Q: The target is a TIGR01244 family phosphatase from Alloalcanivorax.

Target sequence: MSDVTHLTPDLAVSPQLRPEDMAGLARAGFRVVINNRPDGESEDQPDHRTMEEAARAAGLAYHYQPVVASEIDDDDARRFAELIRQQPGPVLAFCRTGNRCGKLWERARTLNP

Starting nanobody, numbered sequentially along the chain: QVQLVESVGGLVQPGDSLRLSCAASGPTFDSYSFAWFRQVPGKEREFVSHILDDGMRFYADSVEGRFTISRDSAKRTVYLQMNTLAPEDTAAYYCAAFDITKGPYLDPSRAASWGQGTLVTVSS

Every structure and binding outcome here is computed, with nothing measured.

Q: What does p.Thr101Tyr, in the binder's CDR3, do in the first round?

A: It brings a large predicted loss. Thr101 has no consistent contact with the target, and the tyrosine variant cannot be placed reliably, so contacts don't explain the result. The starting sequence remains the working design.

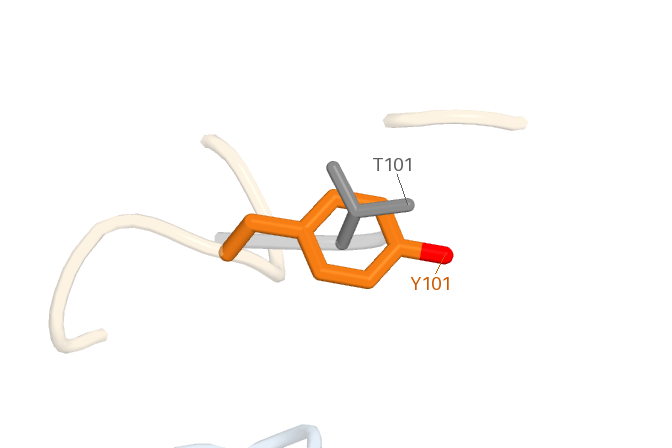
The p.Thr101Tyr site, with the old side chain gray and the new one orange; target residues, blue in these close-ups, are too distant to appear here. Dashes in these pictures mark polar contacts in a single prediction; only those that persist from model to model count as bonds in the text.

Q: How about p.Tyr105Asn, in the same loop?

A: This is predicted to destabilize the complex greatly. Tyr105 hydrogen-bonds to the target's His6 and rests against both His6 and Ala28, whereas the variant has no dependable binding geometry. Asparagine can form hydrogen bonds, but probably lacks the reach and broad ring surface needed here. Tyr105 stays.

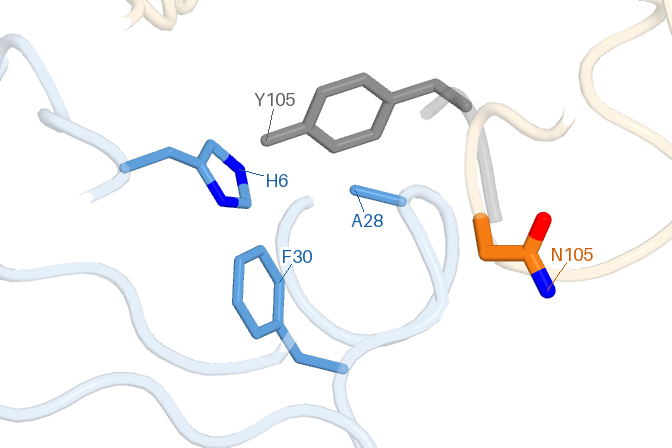
The p.Tyr105Asn variant laid onto the earlier pose, with target His6, Ala28 and Phe30.

Q: And p.Ile100Pro, also in CDR3?

A: A predicted gain, and it joins the working design. Isoleucine and proline both just graze the target's Arg27, so contacts don't account for the difference. Proline restricts the backbone and may help hold the loop in a shape suited to binding.

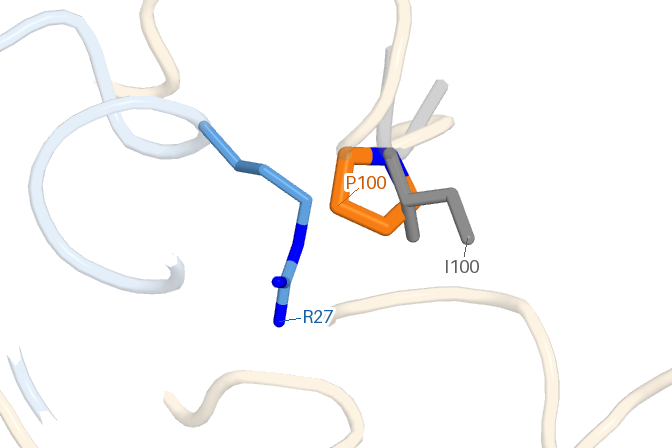
The p.Ile100Pro replacement beside target Arg27.

Q: What happens with p.Phe58Leu in CDR2?

A: The predicted loss is large, and Phe58 is retained. Its ring lies against the target's Val4, His6, Leu25 and Phe30, a mostly nonpolar patch. With leucine, the model finds no convincing complex. Being hydrophobic is apparently not enough: the smaller, branched side chain may fill this patch less well than a flat ring.

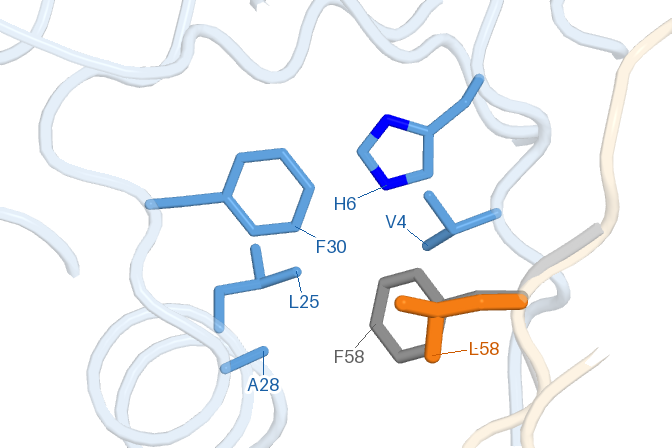
The p.Phe58Leu replacement among target Val4, His6, Leu25, Ala28 and Phe30.

Q: What about the opposite exchange nearby, p.Leu52Phe?

A: It is predicted to destabilize the complex severely. The binder's Leu52, in CDR2, sits against Gly24 and Ala28 on a target helix, and the variant's placement is uncertain. Such small residues let the helix come close, possibly leaving too little room for a rigid ring. The working design keeps leucine.

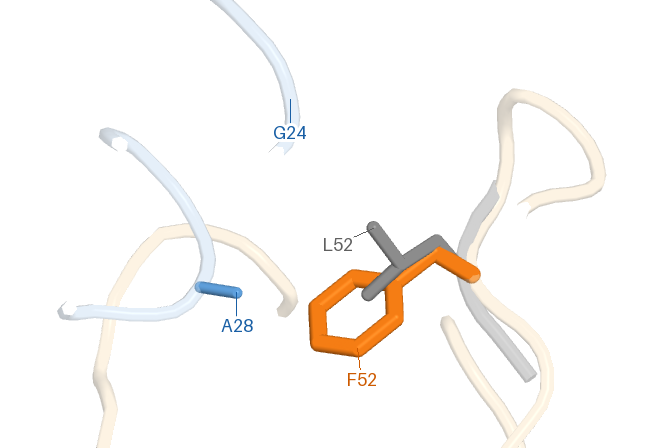
The p.Leu52Phe replacement facing target Gly24 and Ala28.

Q: The next round combines p.Asp53Leu, p.Gly55Glu and p.Phe58Leu in CDR2. What follows?

A: A large predicted loss, so none is adopted. Beforehand, Asp53 forms a salt bridge with the target's Arg27, Gly55 brushes its Met1, and Phe58 covers the nonpolar patch. Afterwards there is no trustworthy arrangement to inspect. Since p.Phe58Leu is damaging alone, it could be enough to explain this, and the other two cannot be judged separately.

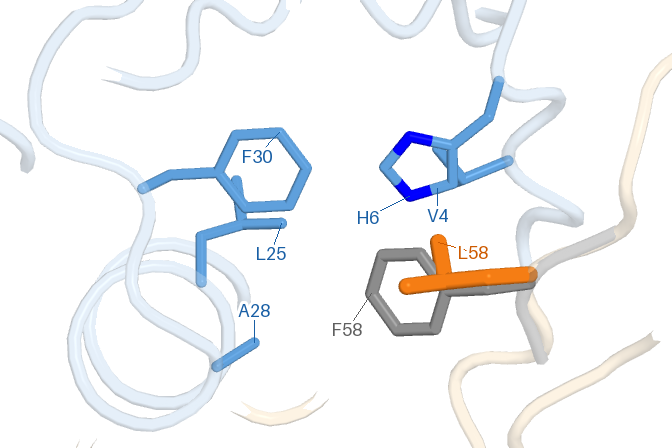
The p.Phe58Leu replacement from this combination, laid onto the earlier pose with target Val4, His6, Leu25, Ala28 and Phe30.

Q: How does p.Pro104Ile fare in CDR3?

A: It gives a predicted loss and is set aside. Both side chains make only glancing contact with the target's Ala28 and Gly29, so the contacts offer no clear cause. Isoleucine may give up proline's backbone restraint without adding useful packing in return.

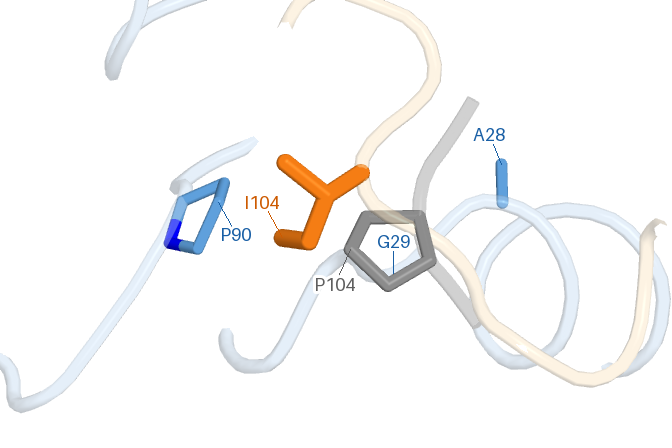
The p.Pro104Ile replacement near target Ala28, Gly29 and Pro90.

Q: What is the effect of p.Arg57Tyr in CDR2?

A: The complex is predicted to be much less stable. The binder's Arg57 lies along the target's Asp3 and forms a salt bridge with it, while its backbone hydrogen-bonds to that of target Val4. The tyrosine variant yields no reliable complex, plausibly because a neutral ring cannot replace the charge pairing. Arginine stays.

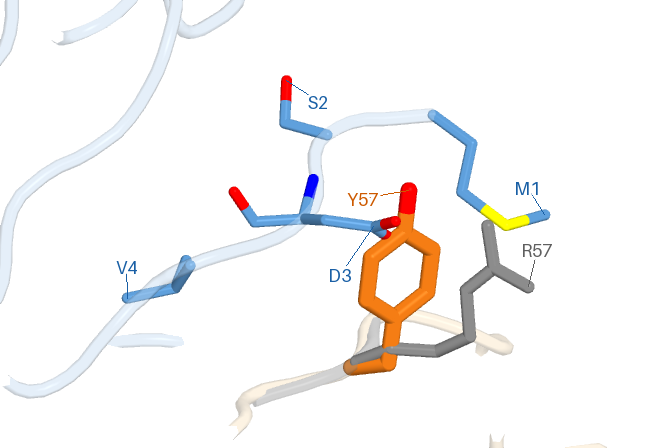
The p.Arg57Tyr variant laid onto the earlier pose, with target Met1, Ser2, Asp3 and Val4.

Q: And a smaller side chain there, with p.Arg57Val?

A: Again the predicted loss is large, and the working design is unchanged. No binding mode emerges with any certainty. Valine suits extended backbones and could in principle keep the hydrogen bond to target Val4, but it offers target Asp3 no positive charge. That points to arginine's side chain as important in itself.

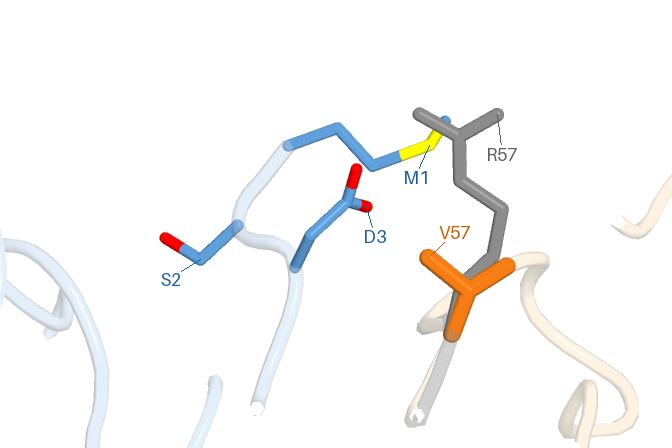
The p.Arg57Val variant laid onto the earlier pose, with target Met1, Ser2 and Asp3.

Q: What comes of p.Asp53Gln, p.Arg57Met and p.Phe58Trp together?

A: They are predicted to destabilize the complex heavily and are all dropped. Glutamine and methionine remove the charges that pair with target Arg27 and Asp3, respectively, while tryptophan puts a larger ring where Phe58 meets the nonpolar patch. The variant cannot be positioned with confidence, and the blame cannot be assigned to any one replacement.

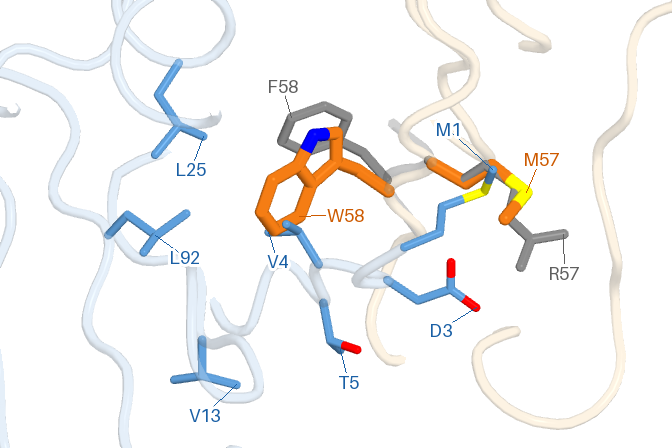
The p.Phe58Trp and p.Arg57Met replacements laid onto the earlier pose, with target residues including Asp3, Val4, Val13, Leu25 and Leu92.

Q: What does p.Tyr105His do in CDR3?

A: It produces a predicted loss, so tyrosine remains. In the working design, Tyr105 hydrogen-bonds to target His6 and nestles against His6, Ala28 and Phe30. Histidine gives these up and leans on target Arg27 instead. The binder's Phe58 picks up target Ala28, and its Pro104 picks up target Gly29, but these apparently don't compensate. As with asparagine, a shorter polar side chain seems unable to do tyrosine's job.

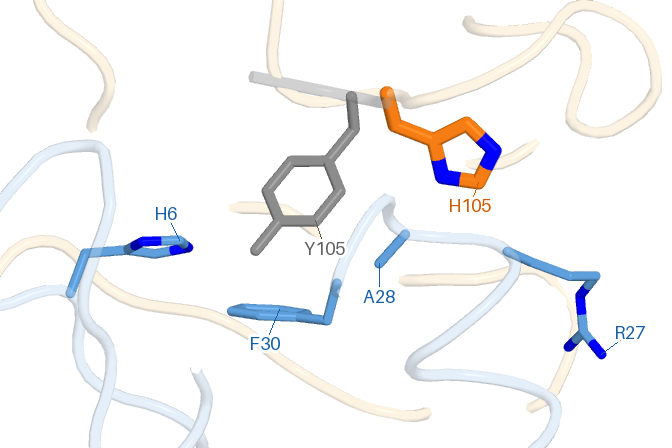
The p.Tyr105His replacement with target His6, Arg27, Ala28 and Phe30.

Q: How do p.Thr101Tyr, p.Pro104Trp and p.Leu106Phe fare as a set in CDR3?

A: The result is a large predicted gain, and all three enter the working design. Where Thr101 had no steady partner, Tyr101 lies against the target's Ala26 and Arg27 and makes a backbone-to-backbone hydrogen bond with Arg27. Where Pro104 only skimmed the surface, Trp104 spreads across target His6, Ala28, Gly29, Phe30 and Pro90. Phe106 keeps leucine's contacts with target His6 and Pro9. Elsewhere, the binder's Pro100 settles against target Arg27, and its framework Asp61 loses contact with target Leu7.

The broader aromatic coverage is a plausible cause, though no single replacement can take the credit. Notably, p.Thr101Tyr alone gives a large predicted loss in the starting sequence, so its effect seems to depend on the surrounding loop.

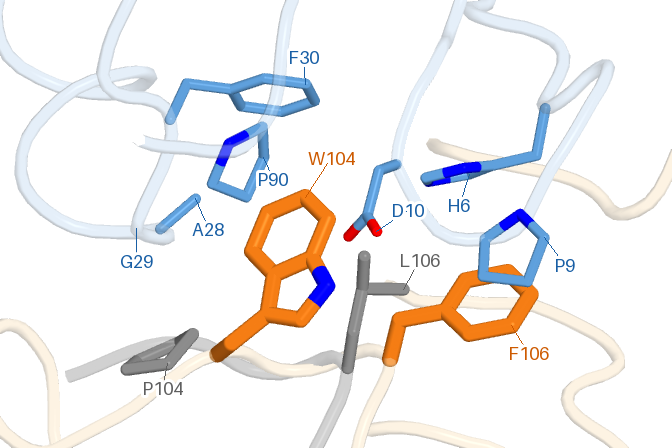
The p.Pro104Trp and p.Leu106Phe replacements with target His6, Pro9, Asp10, Ala28, Gly29, Phe30 and Pro90.

Q: With that CDR3 in place, what does p.Arg57Ser do?

A: It causes a large predicted loss and is not kept. Arg57 still pairs with target Asp3 and bonds to the backbone of target Val4, while the serine variant has no well-defined complex. A short, neutral hydroxyl seems a poor substitute for a long, charged side chain, even with the remodelled CDR3.

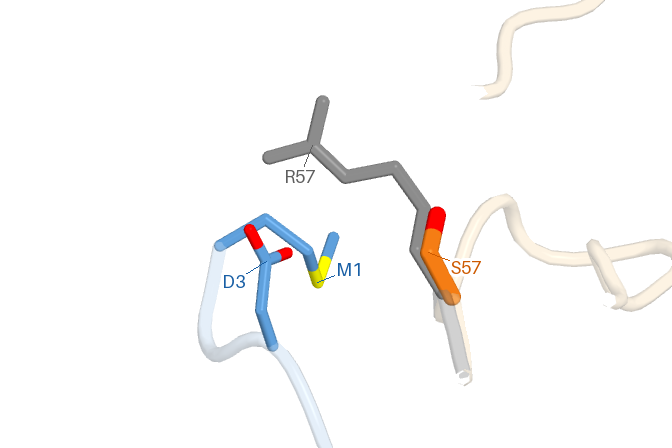
The p.Arg57Ser variant laid onto the earlier pose, with target Met1 and Asp3.

Q: And p.Asp53Ile, in CDR2?

A: Predicted stability falls sharply, so Asp53 stays. Isoleucine cannot reproduce its salt bridge with target Arg27, and the model cannot settle on a placement for the variant. This round isolates position 53 and suggests that the acidic group matters, consistent with the losses for the combinations containing leucine or glutamine there.

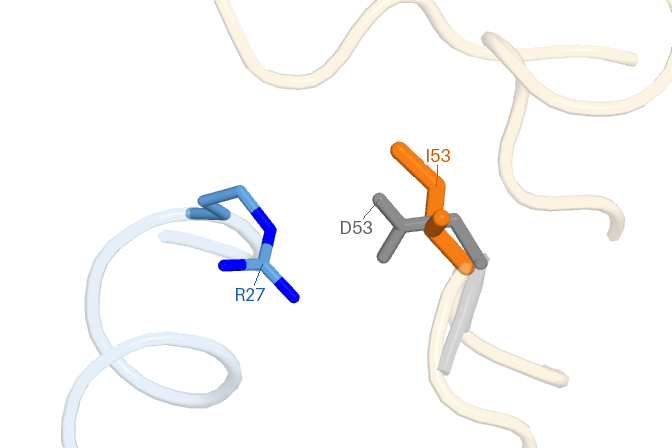
The p.Asp53Ile variant laid onto the earlier pose, beside target Arg27.

Q: What about its neighbor, with p.Asp54Thr?

A: This is predicted to stabilize the complex, and it is carried forward. Asp54 also forms a salt bridge with target Arg27, whereas threonine only lightly touches the target's Met1, Gly24 and Arg27. Those contacts don't explain a gain. Perhaps Asp53 already satisfies the arginine, and a second negative charge next door costs more in repulsion or lost hydration than it returns.

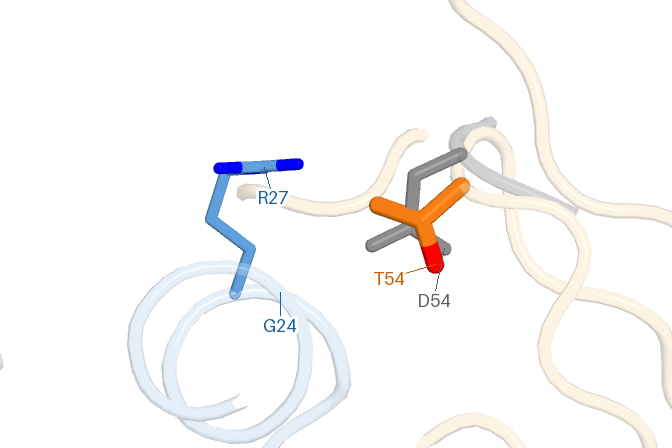
The p.Asp54Thr replacement near target Gly24 and Arg27.

Q: What is the outcome of p.Asp99Ser in CDR3?

A: There is a predicted gain, and serine joins the working design. Asp99 has no lasting target contact, and Ser99 merely grazes target Arg27. The larger differences lie elsewhere. The binder's Trp104 gains a hydrogen bond to the backbone of target Pro9, and its Tyr101 regains contact with target Ala26 and the backbone bond to Arg27. Meanwhile, the binder's Leu52 loses target Ala28, and its Met56 and Phe58 lose target Leu25. The benefit may be indirect, through better seating of CDR3.

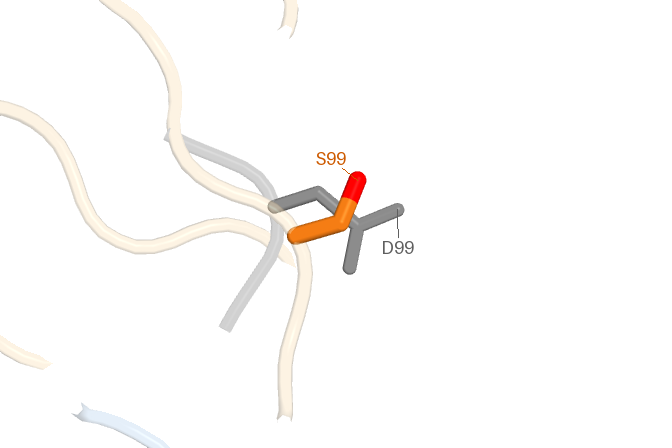
The p.Asp99Ser site, with no target residue close enough to be drawn.

Q: What happens when p.Arg57Asn, p.Pro100Thr and p.Phe106Met are combined?

A: Together they bring a large predicted loss, and none is retained. They alter the binder's salt bridge to target Asp3, the proline against target Arg27, and the ring against target His6 and Pro9. No credible complex is obtained. Losing Arg57 is a likely contributor, given the earlier rounds, but the effects are not separated.

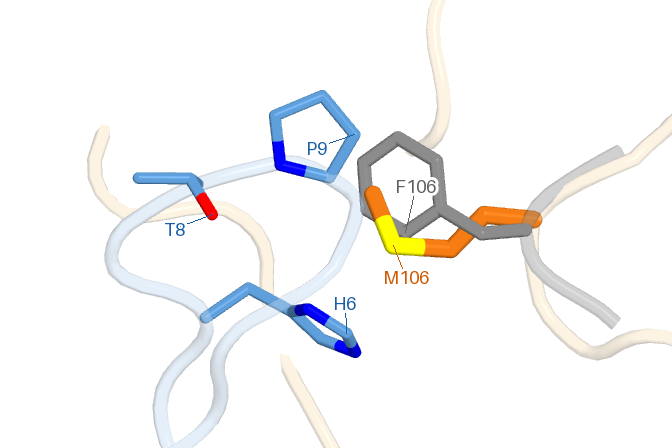
The p.Phe106Met replacement from this combination, laid onto the earlier pose with target His6, Thr8 and Pro9.

Q: How does p.Arg57Tyr fare in the current working design?

A: It is again predicted to destabilize the complex greatly, and arginine stays. Arg57 holds its salt bridge to target Asp3 and its backbone bond to target Val4, while the variant lacks a reliable placement. The gains elsewhere apparently do not make this charge pair dispensable.

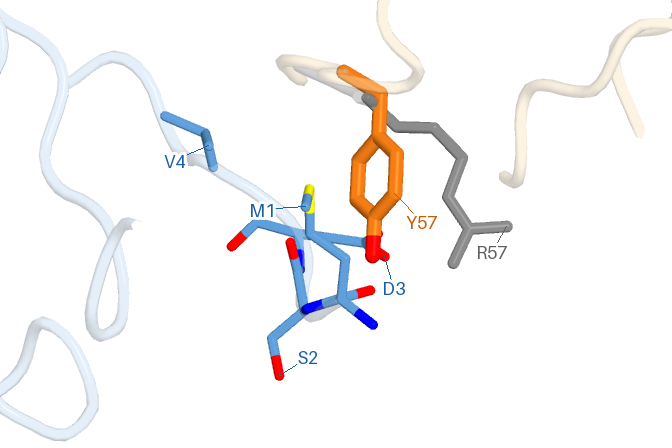
The p.Arg57Tyr variant laid onto the working design's pose, with target Met1, Ser2, Asp3 and Val4.

Q: Which design comes out best overall?

A: The working design carrying p.Asp54Thr, p.Asp99Ser, p.Ile100Pro, p.Thr101Tyr, p.Pro104Trp and p.Leu106Phe. It shows a large predicted gain over the start, and its interface is modelled with confidence.

Final sequence: QVQLVESVGGLVQPGDSLRLSCAASGPTFDSYSFAWFRQVPGKEREFVSHILDTGMRFYADSVEGRFTISRDSAKRTVYLQMNTLAPEDTAAYYCAAFSPYKGWYFDPSRAASWGQGTLVTVSS

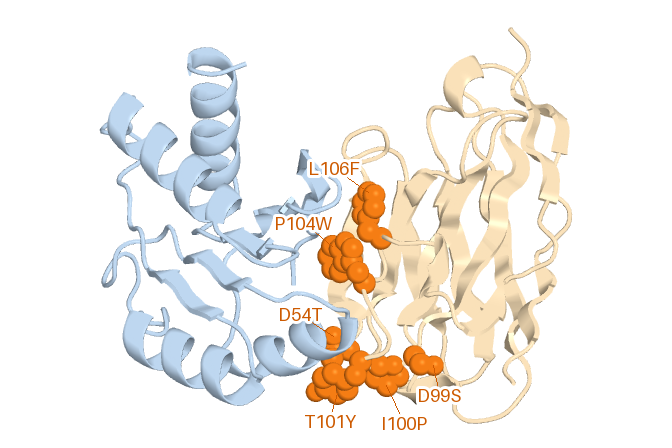
The whole final complex, with the target pale blue, the binder pale orange and the side chains that differ from the start as orange spheres.

Q: What does this target want from a binder?

A: The predictions favor a binder that runs alongside the target's N-terminal strand and surrounds His6 with aromatic rings. The binder's Arg57, Tyr59 and Asp61 make backbone hydrogen bonds along target Val4 and His6, while its Phe47, Phe58, Trp104, Tyr105 and Phe106 all meet His6. Positions 58 and 105 do best with phenylalanine and tyrosine, respectively. Two charge pairs also appear important: binder Arg57 with target Asp3, and binder Asp53 with target Arg27.

In CDR3, they favor proline at 100 and, as a set, aromatics at 101, 104 and 106, with Trp104 reaching target Pro9, Asp10 and Pro90. Small neutral polar residues are preferred over aspartate at 54 and 99, so not every modelled salt bridge is worth keeping.

The predictions argue against removing the charge at binder position 53 or 57, shrinking the side chain at 58 or 105, placing phenylalanine at 52 or isoleucine at 104, and adding Tyr101 to an otherwise unchanged loop.